Client: How does a binder grip a helical surface where greasy methionines and leucines lie among positively charged lysines and arginine? The target is a periplasmic heavy metal sensor from Campylobacterota.

Target sequence: MLKKSKYLLSAALLGLLVSFTPASQLEAAPMKKGSKPFLIQNPNLPHLTMLVKKMWDSKELALTPKQKKELLQVRKQTLSSVMGLKKKIMPLEQKIAKLSQQGVAPQELKSLVDKVASYKAQATMTHLQCIYDTKKILSKEQLRTLLHK

Starting 72-residue minibinder: MSDDDRDFFQMMIRQLEQRVKDNMTPRMAEIFRELRRAVERGGEGSVERIKDLFLELHDEMAENNLDVGEFL

Structure prediction before any mutation:
């Protein structure tokens, strides 16, 4: 009785099991709550405001009182702008979803989709402006500290 | 504050409470109470106070390693 071919199949099966470990991590990777971000997710476009907040009172970052005041204004303006865009985006997305569930053809949704896309582009521009304004307030040494820490 | 603003802020409060639900700190809970009171009052300056409270909530969420989403 030659079971040697079954051992070779078992070795191939072990290879598949090893790949399943990474695949199970990939397959089981959940969609995050709020997993519909309308901002670009890229490590070269960091959320600088969160990085600055984490080191707000650190001696290493050494924010001055003037810098803290200016950074807070950038954060408030950015929040206000993004909140205003979310207020416009959310009802449009809900309307698109409702019409789609009712079987409306995608071509008939184009104007709504285009409007949502325009608001999401404005949100991206707001994020880029926030990064730009934050970098202008910080010294080059402070920025290096935030991005390489 | 307009009825549209009030409805929007109430929706944002509900979404953020759900996001922090199992990770609510006493400070977050106080900020949510302050948010609800400010929305209910709705007088002059309430929108600016609400925005300041959302910024404070963002800071508290970030200190607790919670995802703050697109608008926080």
């Amino acid at each position: 009785m030659l079971k040697k071919s079954k051992y070779l199949l078992s070795a191939a099966l072990l290879g598949l099991l090893v790949s399943f470990t990474p695949a199970s991590q990939l397959e089981a990777a959940p969609m995050k709550k709020g997993s519909k971000p309308f901002l670009i997710q890229n490590p070269n476009l960091p959320h600088l405001t969160m990085l600055v907040k984490k080191m707000w009172d650190s001696k290493e970052l050494a924010l001055t009182p003037k810098q803290k005041k200016e950074l807070l204004q950038v954060r408030k303006q950015t929040l206000s702008s993004v909140m205003g865009l979310k207020k416009k985006i959310m009802p449009l997305e809900q309307k698109i979803a409702k019409l789609s569930q009712q079987g409306v053809a995608p071509q008939e949704l184009k104007s709504l989709v285009d409007k949502v896309a325009s608001y999401k582009a404005q949100a991206t521009m707001t994020h880029l402006q926030c990064i730009y304004d934050t970098k202008k307030i910080l010294s080059k040494e402070q920025l290096r500290t935030l991005l390489h820490k | 504050m307009s009825d549209d603003d009030r409805d929007f802020f109430q929706m944002m409060i509900r979404q953020l409470e759900q996001r922090v639900k199992d990770n609510m700190t006493p400070r977050m809970a106080e900020i949510f109470r302050e948010l609800r009171r400010a929305v209910e009052r709705g007088g002059e300056g309430s929108v600016e106070r609400i925005k300041d409270l959302f910024l404070e909530l963002h800071d508290e969420m970030a200190e607790n390693n919670l995802d703050v989403g697109e608008f926080l």

Consultant: It has to cover nonpolar patches while accommodating the charges beside them. All structures and binding effects here are computed estimates that experiments would need to confirm.

Client: Substitutions use binder numbering, and the partners they touch belong to the target. In helix 3, A62 only grazes M50. How would A62->I compare with the start?

Consultant: Predicted affinity is higher. I62 nestles against M50, K53 and K54, probably filling space alanine leaves empty, and the binder's H58 gains a hydrogen bond to R75. This mutant becomes the incumbent, the best design so far and the base for further substitutions.

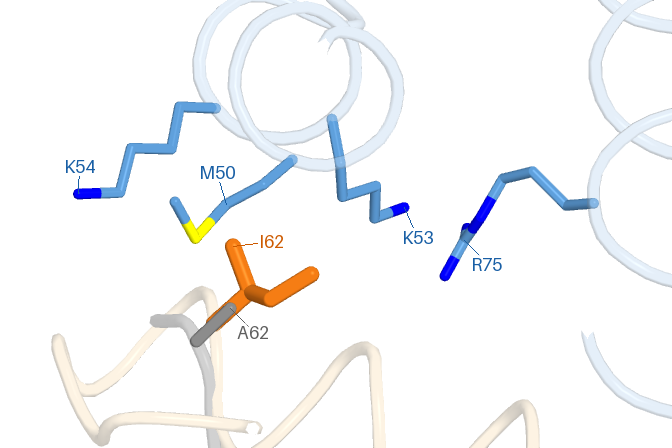
A62->I near target M50, K53, K54 and R75, with the old side chain gray, the new orange and target residues blue. Throughout, dashed lines are the polar contacts of just the one model drawn; some don't hold up in repeat predictions, and the text doesn't count them.

Client: Consider H58->M/D59->T. Besides H58's hydrogen bond, D59 forms salt bridges with K53 and R75. Does binding rise, fall or hold?

Consultant: Predicted binding falls sharply, and no reliable pose emerges. Losing both partners of R75 is a plausible cause, though their shares cannot be separated.

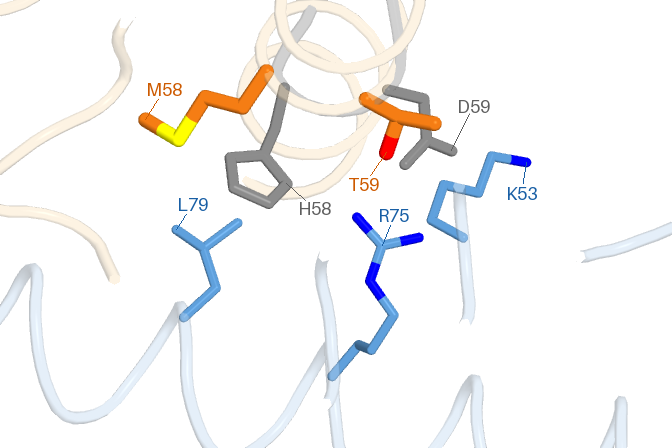
H58->M/D59->T overlaid on the earlier pose, near target K53, R75 and L79.

Client: Is E48->M/I62->M favourable? E48 has no steady partner, while I62 touches M50, K53 and K54.

Consultant: No, it is predicted to be unfavourable. The binder shifts, M48 finds no lasting contact, and M62 loses K54. Flexible methionine may fit less snugly than isoleucine.

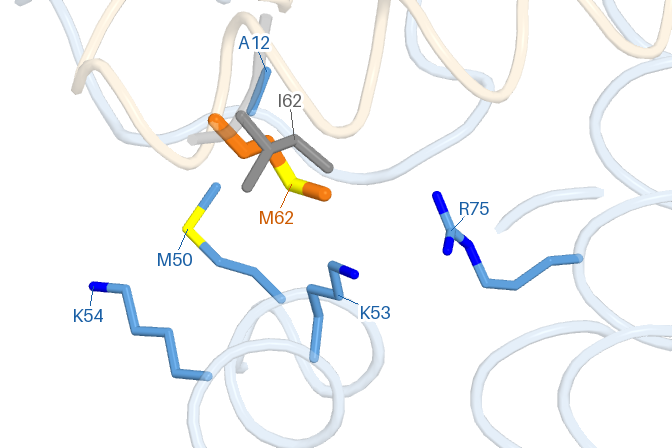
I62->M near target M50, K53, K54 and R75.

Client: Imagine F8->Y/E63->T. F8, in helix 1, lies against M83, K86 and K87; E63 brushes K53. How would affinity compare?

Consultant: It is predicted to be lower. In a shifted pose, Y8 hydrogen-bonds to M83's backbone and keeps K87 but loses K86, while T63 still brushes K53. The new bond may not repay the lost packing.

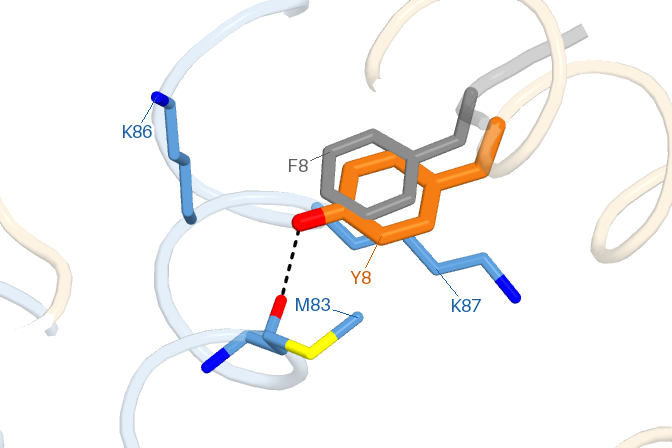
F8->Y near target M83, K86 and K87.

Client: Neighbouring F9 rests on M83. What does F9->K do to binding?

Consultant: It lowers predicted binding greatly, leaving no dependable pose. It probably replaces a nonpolar contact with a positive charge facing an already positive surface.

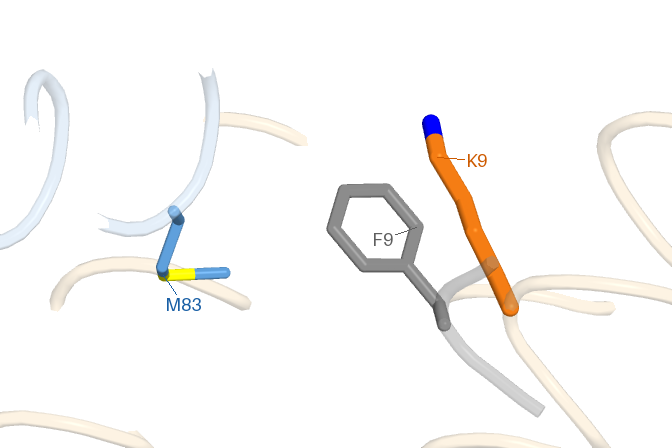
F9->K overlaid on the earlier pose, near target M83.

Client: Would Q15->N/D52->K help? Q15 hydrogen-bonds to K86, and D52 pairs with K76.

Consultant: No, the prediction is strongly unfavourable, with no trustworthy pose. Reversing the charge beside K76 likely creates repulsion, and the shorter asparagine may also miss K86.

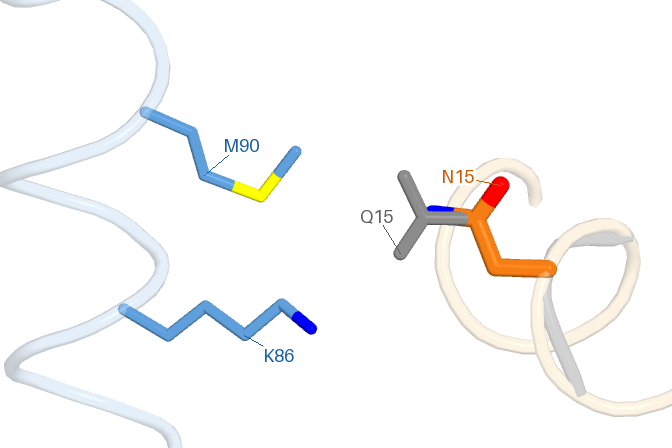
Q15->N overlaid on the earlier pose, near target K86 and M90.

Client: How would L55->W/I62->V compare? L55 sits against R75, K76 and L79, and I62 against its three partners.

Consultant: Expected affinity is lower. W55 loses K76 and V62 loses K53. The binder moves, gaining helix 1 contacts with M90 and Q94 but breaking the D52–K76 and H58–R75 links. Tryptophan may be too bulky, valine too short, or both.

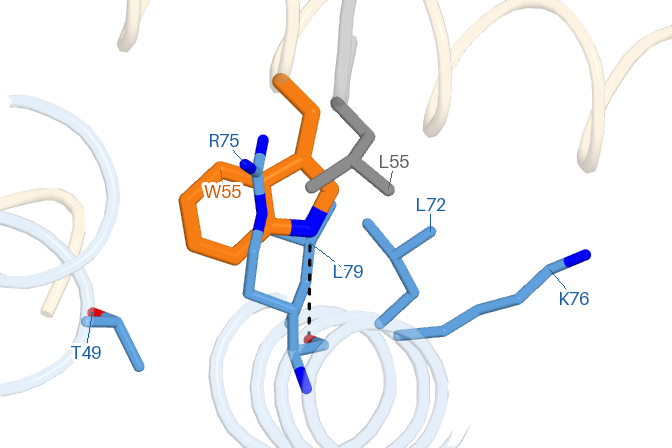
L55->W near target R75, K76 and L79.

Client: Consider H58->E/L72->P. H58 hydrogen-bonds to R75, and L72, ending the terminal loop, touches T78 and H127. What happens to binding?

Consultant: Predicted binding rises, and this becomes the incumbent. The pose adjusts: E58 forms a salt bridge with R75, while P72 lies on L79 and M83 and hydrogen-bonds to K86 through its backbone. Charge pairing and a better-seated tail could both contribute.

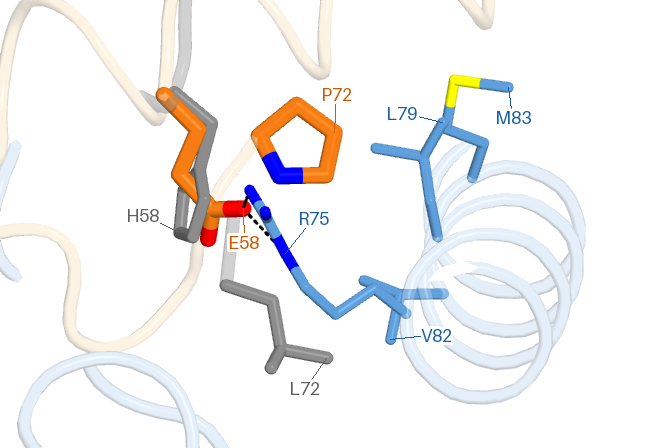
H58->E/L72->P near target R75, L79, V82 and M83, with the old binder overlaid on the new pose.

Client: E48 now has a salt bridge with K76. Is E48->D favourable?

Consultant: It is predicted to be neutral, so the incumbent stays. The shorter D48 scarcely reaches K76, suggesting that this bridge adds little.

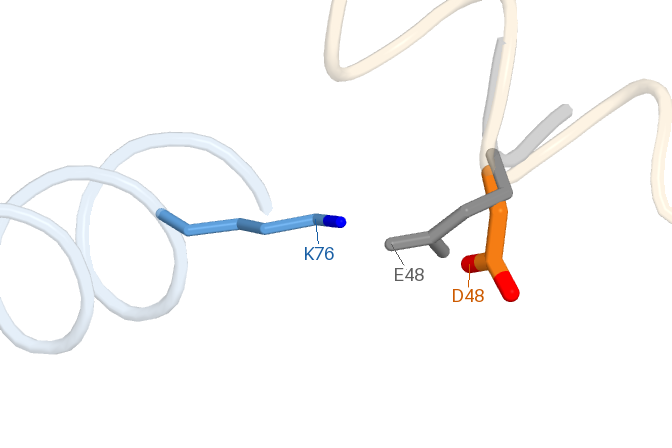
E48->D near target K76.

Client: Imagine F71->L/P72->H. F71 rests on L79, and P72 engages L79, M83 and K86. How would affinity compare?

Consultant: It comes out lower in the prediction. L71 only skims L79 and V82, and H72 trades proline's contacts for glancing ones. The tail seems to lose its seat.

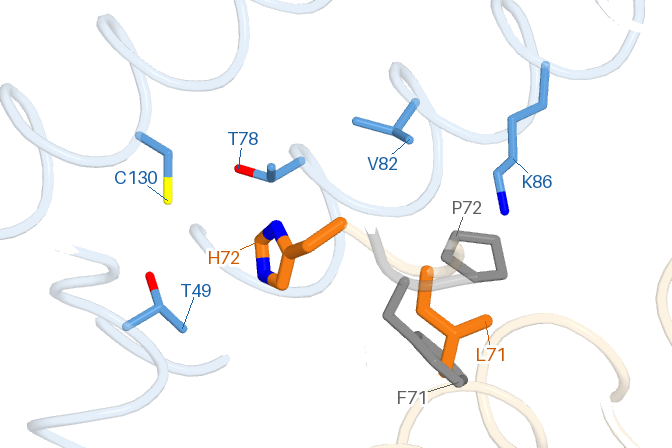
F71->L/P72->H near target T78, V82 and K86, with the old binder overlaid on the new pose.

Client: Does F54->W/L55->T raise, lower or preserve binding? F54 covers L79 and M83; L55 meets R75, K76 and L79.

Consultant: It lowers modelled binding. W54 keeps both partners, but T55 hardly touches R75 and L79, and the D52–K76 bridge goes. Small, polar threonine probably leaves this patch poorly covered.

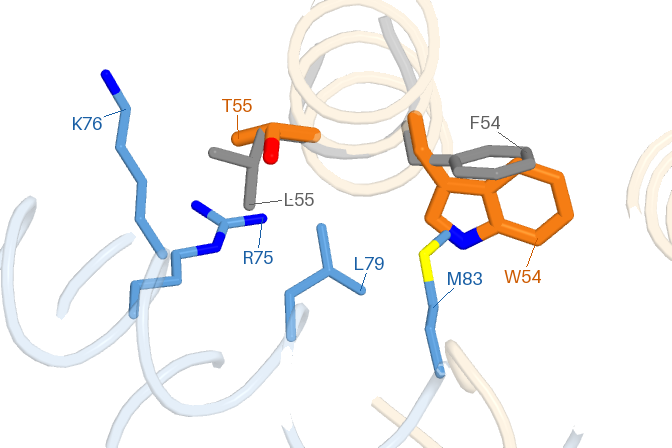
F54->W/L55->T near target R75, K76, L79 and M83.

Client: Is E48->D/K51->L favourable? E48 pairs with K76, while K51 lies along L79 and M83 and hydrogen-bonds to S80.

Consultant: Yes, it is predicted to be favourable, and becomes the incumbent. The binder resettles with L51 against L79 and S80, and D48 bridging to K76. Since E48->D alone is neutral, leucine likely supplies the gain, keeping nonpolar contact while removing a positive charge near a positive surface.

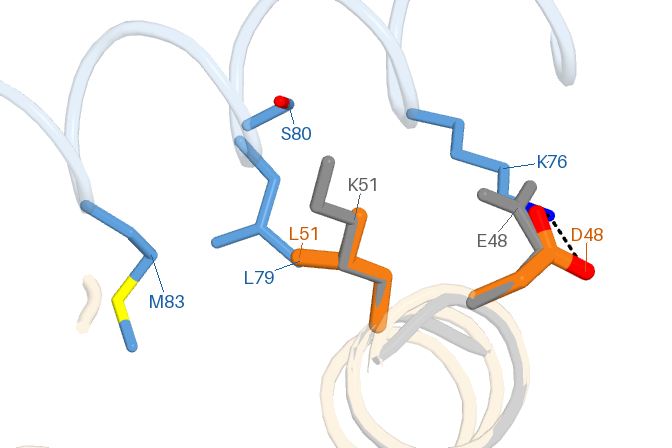
E48->D/K51->L near target K76, L79, S80 and M83, with the old binder overlaid on the new pose.

Client: How would R19->K/F71->L compare? R19 has no steady partner, and F71 rests on L79.

Consultant: Predicted affinity is lower. K19 remains unpartnered and L71 just grazes L79. As the pose shifts, the binder's E70 pairs with K86, but P72 loses M83 and K86. The aromatic ring may help position the tail.

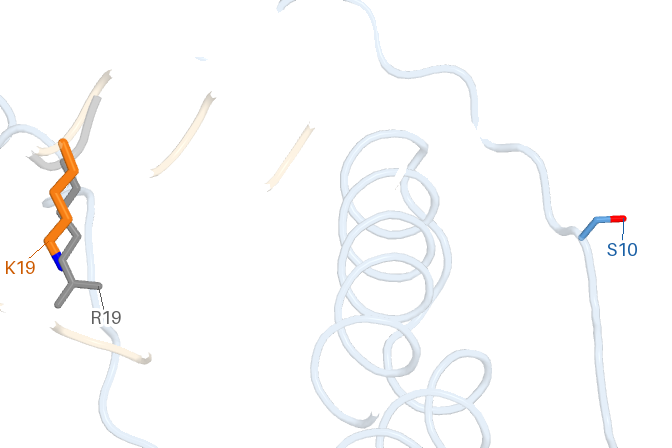
R19->K near target S10.

Client: Consider Q15->R/F71->L. Q15 now only brushes L14 and M90, and F71 has its L79 contact. Which way does binding go?

Consultant: Down, by prediction. The binder shifts and R15 leans on M90, but L71 again nearly loses L79. That recurring loss implicates leucine, although F71->L never appears alone.

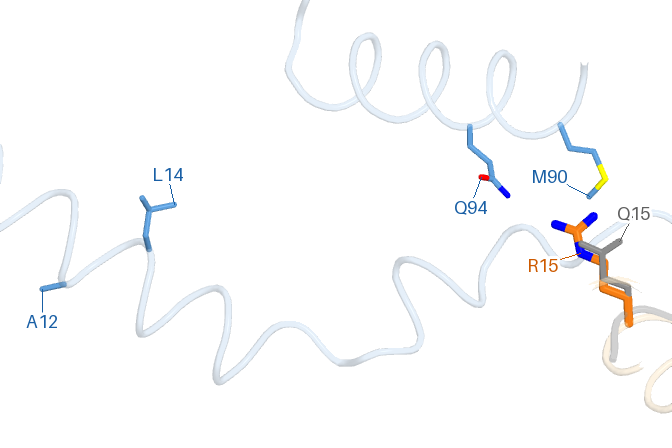
Q15->R near target L14, M90 and Q94.

Client: Would D5->H/I62->L be favourable? D5 forms a salt bridge with K87, and I62 touches M50, K53 and K54.

Consultant: No, predicted binding weakens. In the altered pose, H5 touches K87 without a salt bridge, and L62 misses K54. Either the lost charge or the changed branching could be responsible.

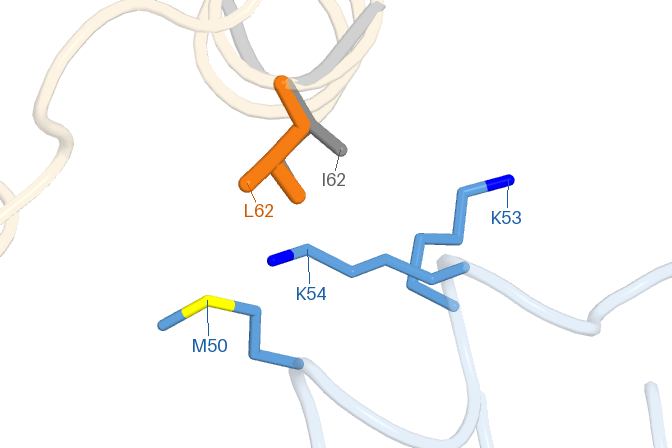
I62->L near target M50, K53 and K54, with the old binder overlaid on the new pose.

Client: Imagine F8->D/V68->L. F8 spans M83, K86 and K87, while V68, in the loop, grazes M50. How would affinity compare?

Consultant: Expected affinity is lower. L68 makes firmer contact with M50, but D8 keeps only K87, and the shift brings the binder's R19 near the like-charged K86. Even beside lysines, an acid seems a poor replacement for this ring.

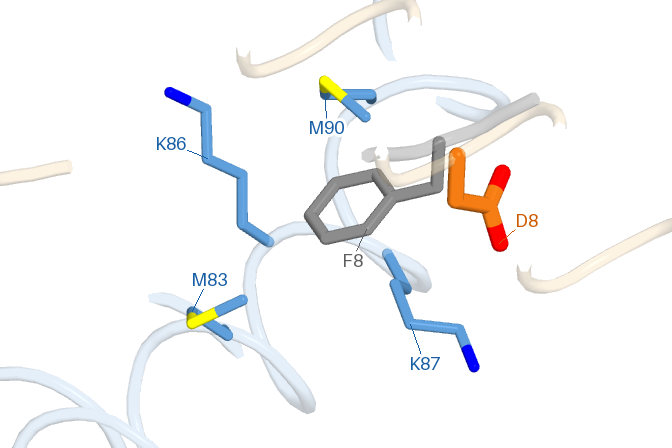
F8->D near target M83, K86, K87 and M90.

Client: Which design is best overall?

Consultant: The one carrying E48->D/K51->L/H58->E/A62->I/L72->P. It is predicted to bind far better than the start, with a confidently modelled interface.

Final sequence: MSDDDRDFFQMMIRQLEQRVKDNMTPRMAEIFRELRRAVERGGEGSVDRILDLFLELEDEMIENNLDVGEFP

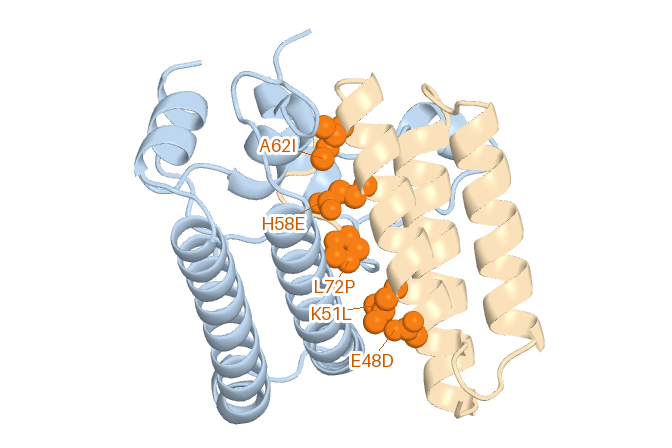
The final complex, with the target pale blue, the binder pale orange and side chains that differ from the start as orange spheres.

Client: So what does this target want from a binder?

Consultant: The predictions favour a nonpolar centre bordered by acids. The binder's F8, F9, L51, F54, L55, F71 and P72 cover the target's L79 and M83 patch. At position 62, only isoleucine among the residues tried reaches M50, K53 and K54 together. Around these, the binder's D5 pairs with K87, D48 and D52 with K76, E58 with R75, and D59 with K53 and R75; position 48 tolerates either acid.

They argue against lysine at binder positions 9, 51 and 52, removing the acids at 5, 52 and 59, making position 8 more polar, resizing L55 and shrinking F71. Most of those warnings come from paired substitutions, so individual blame remains an inference.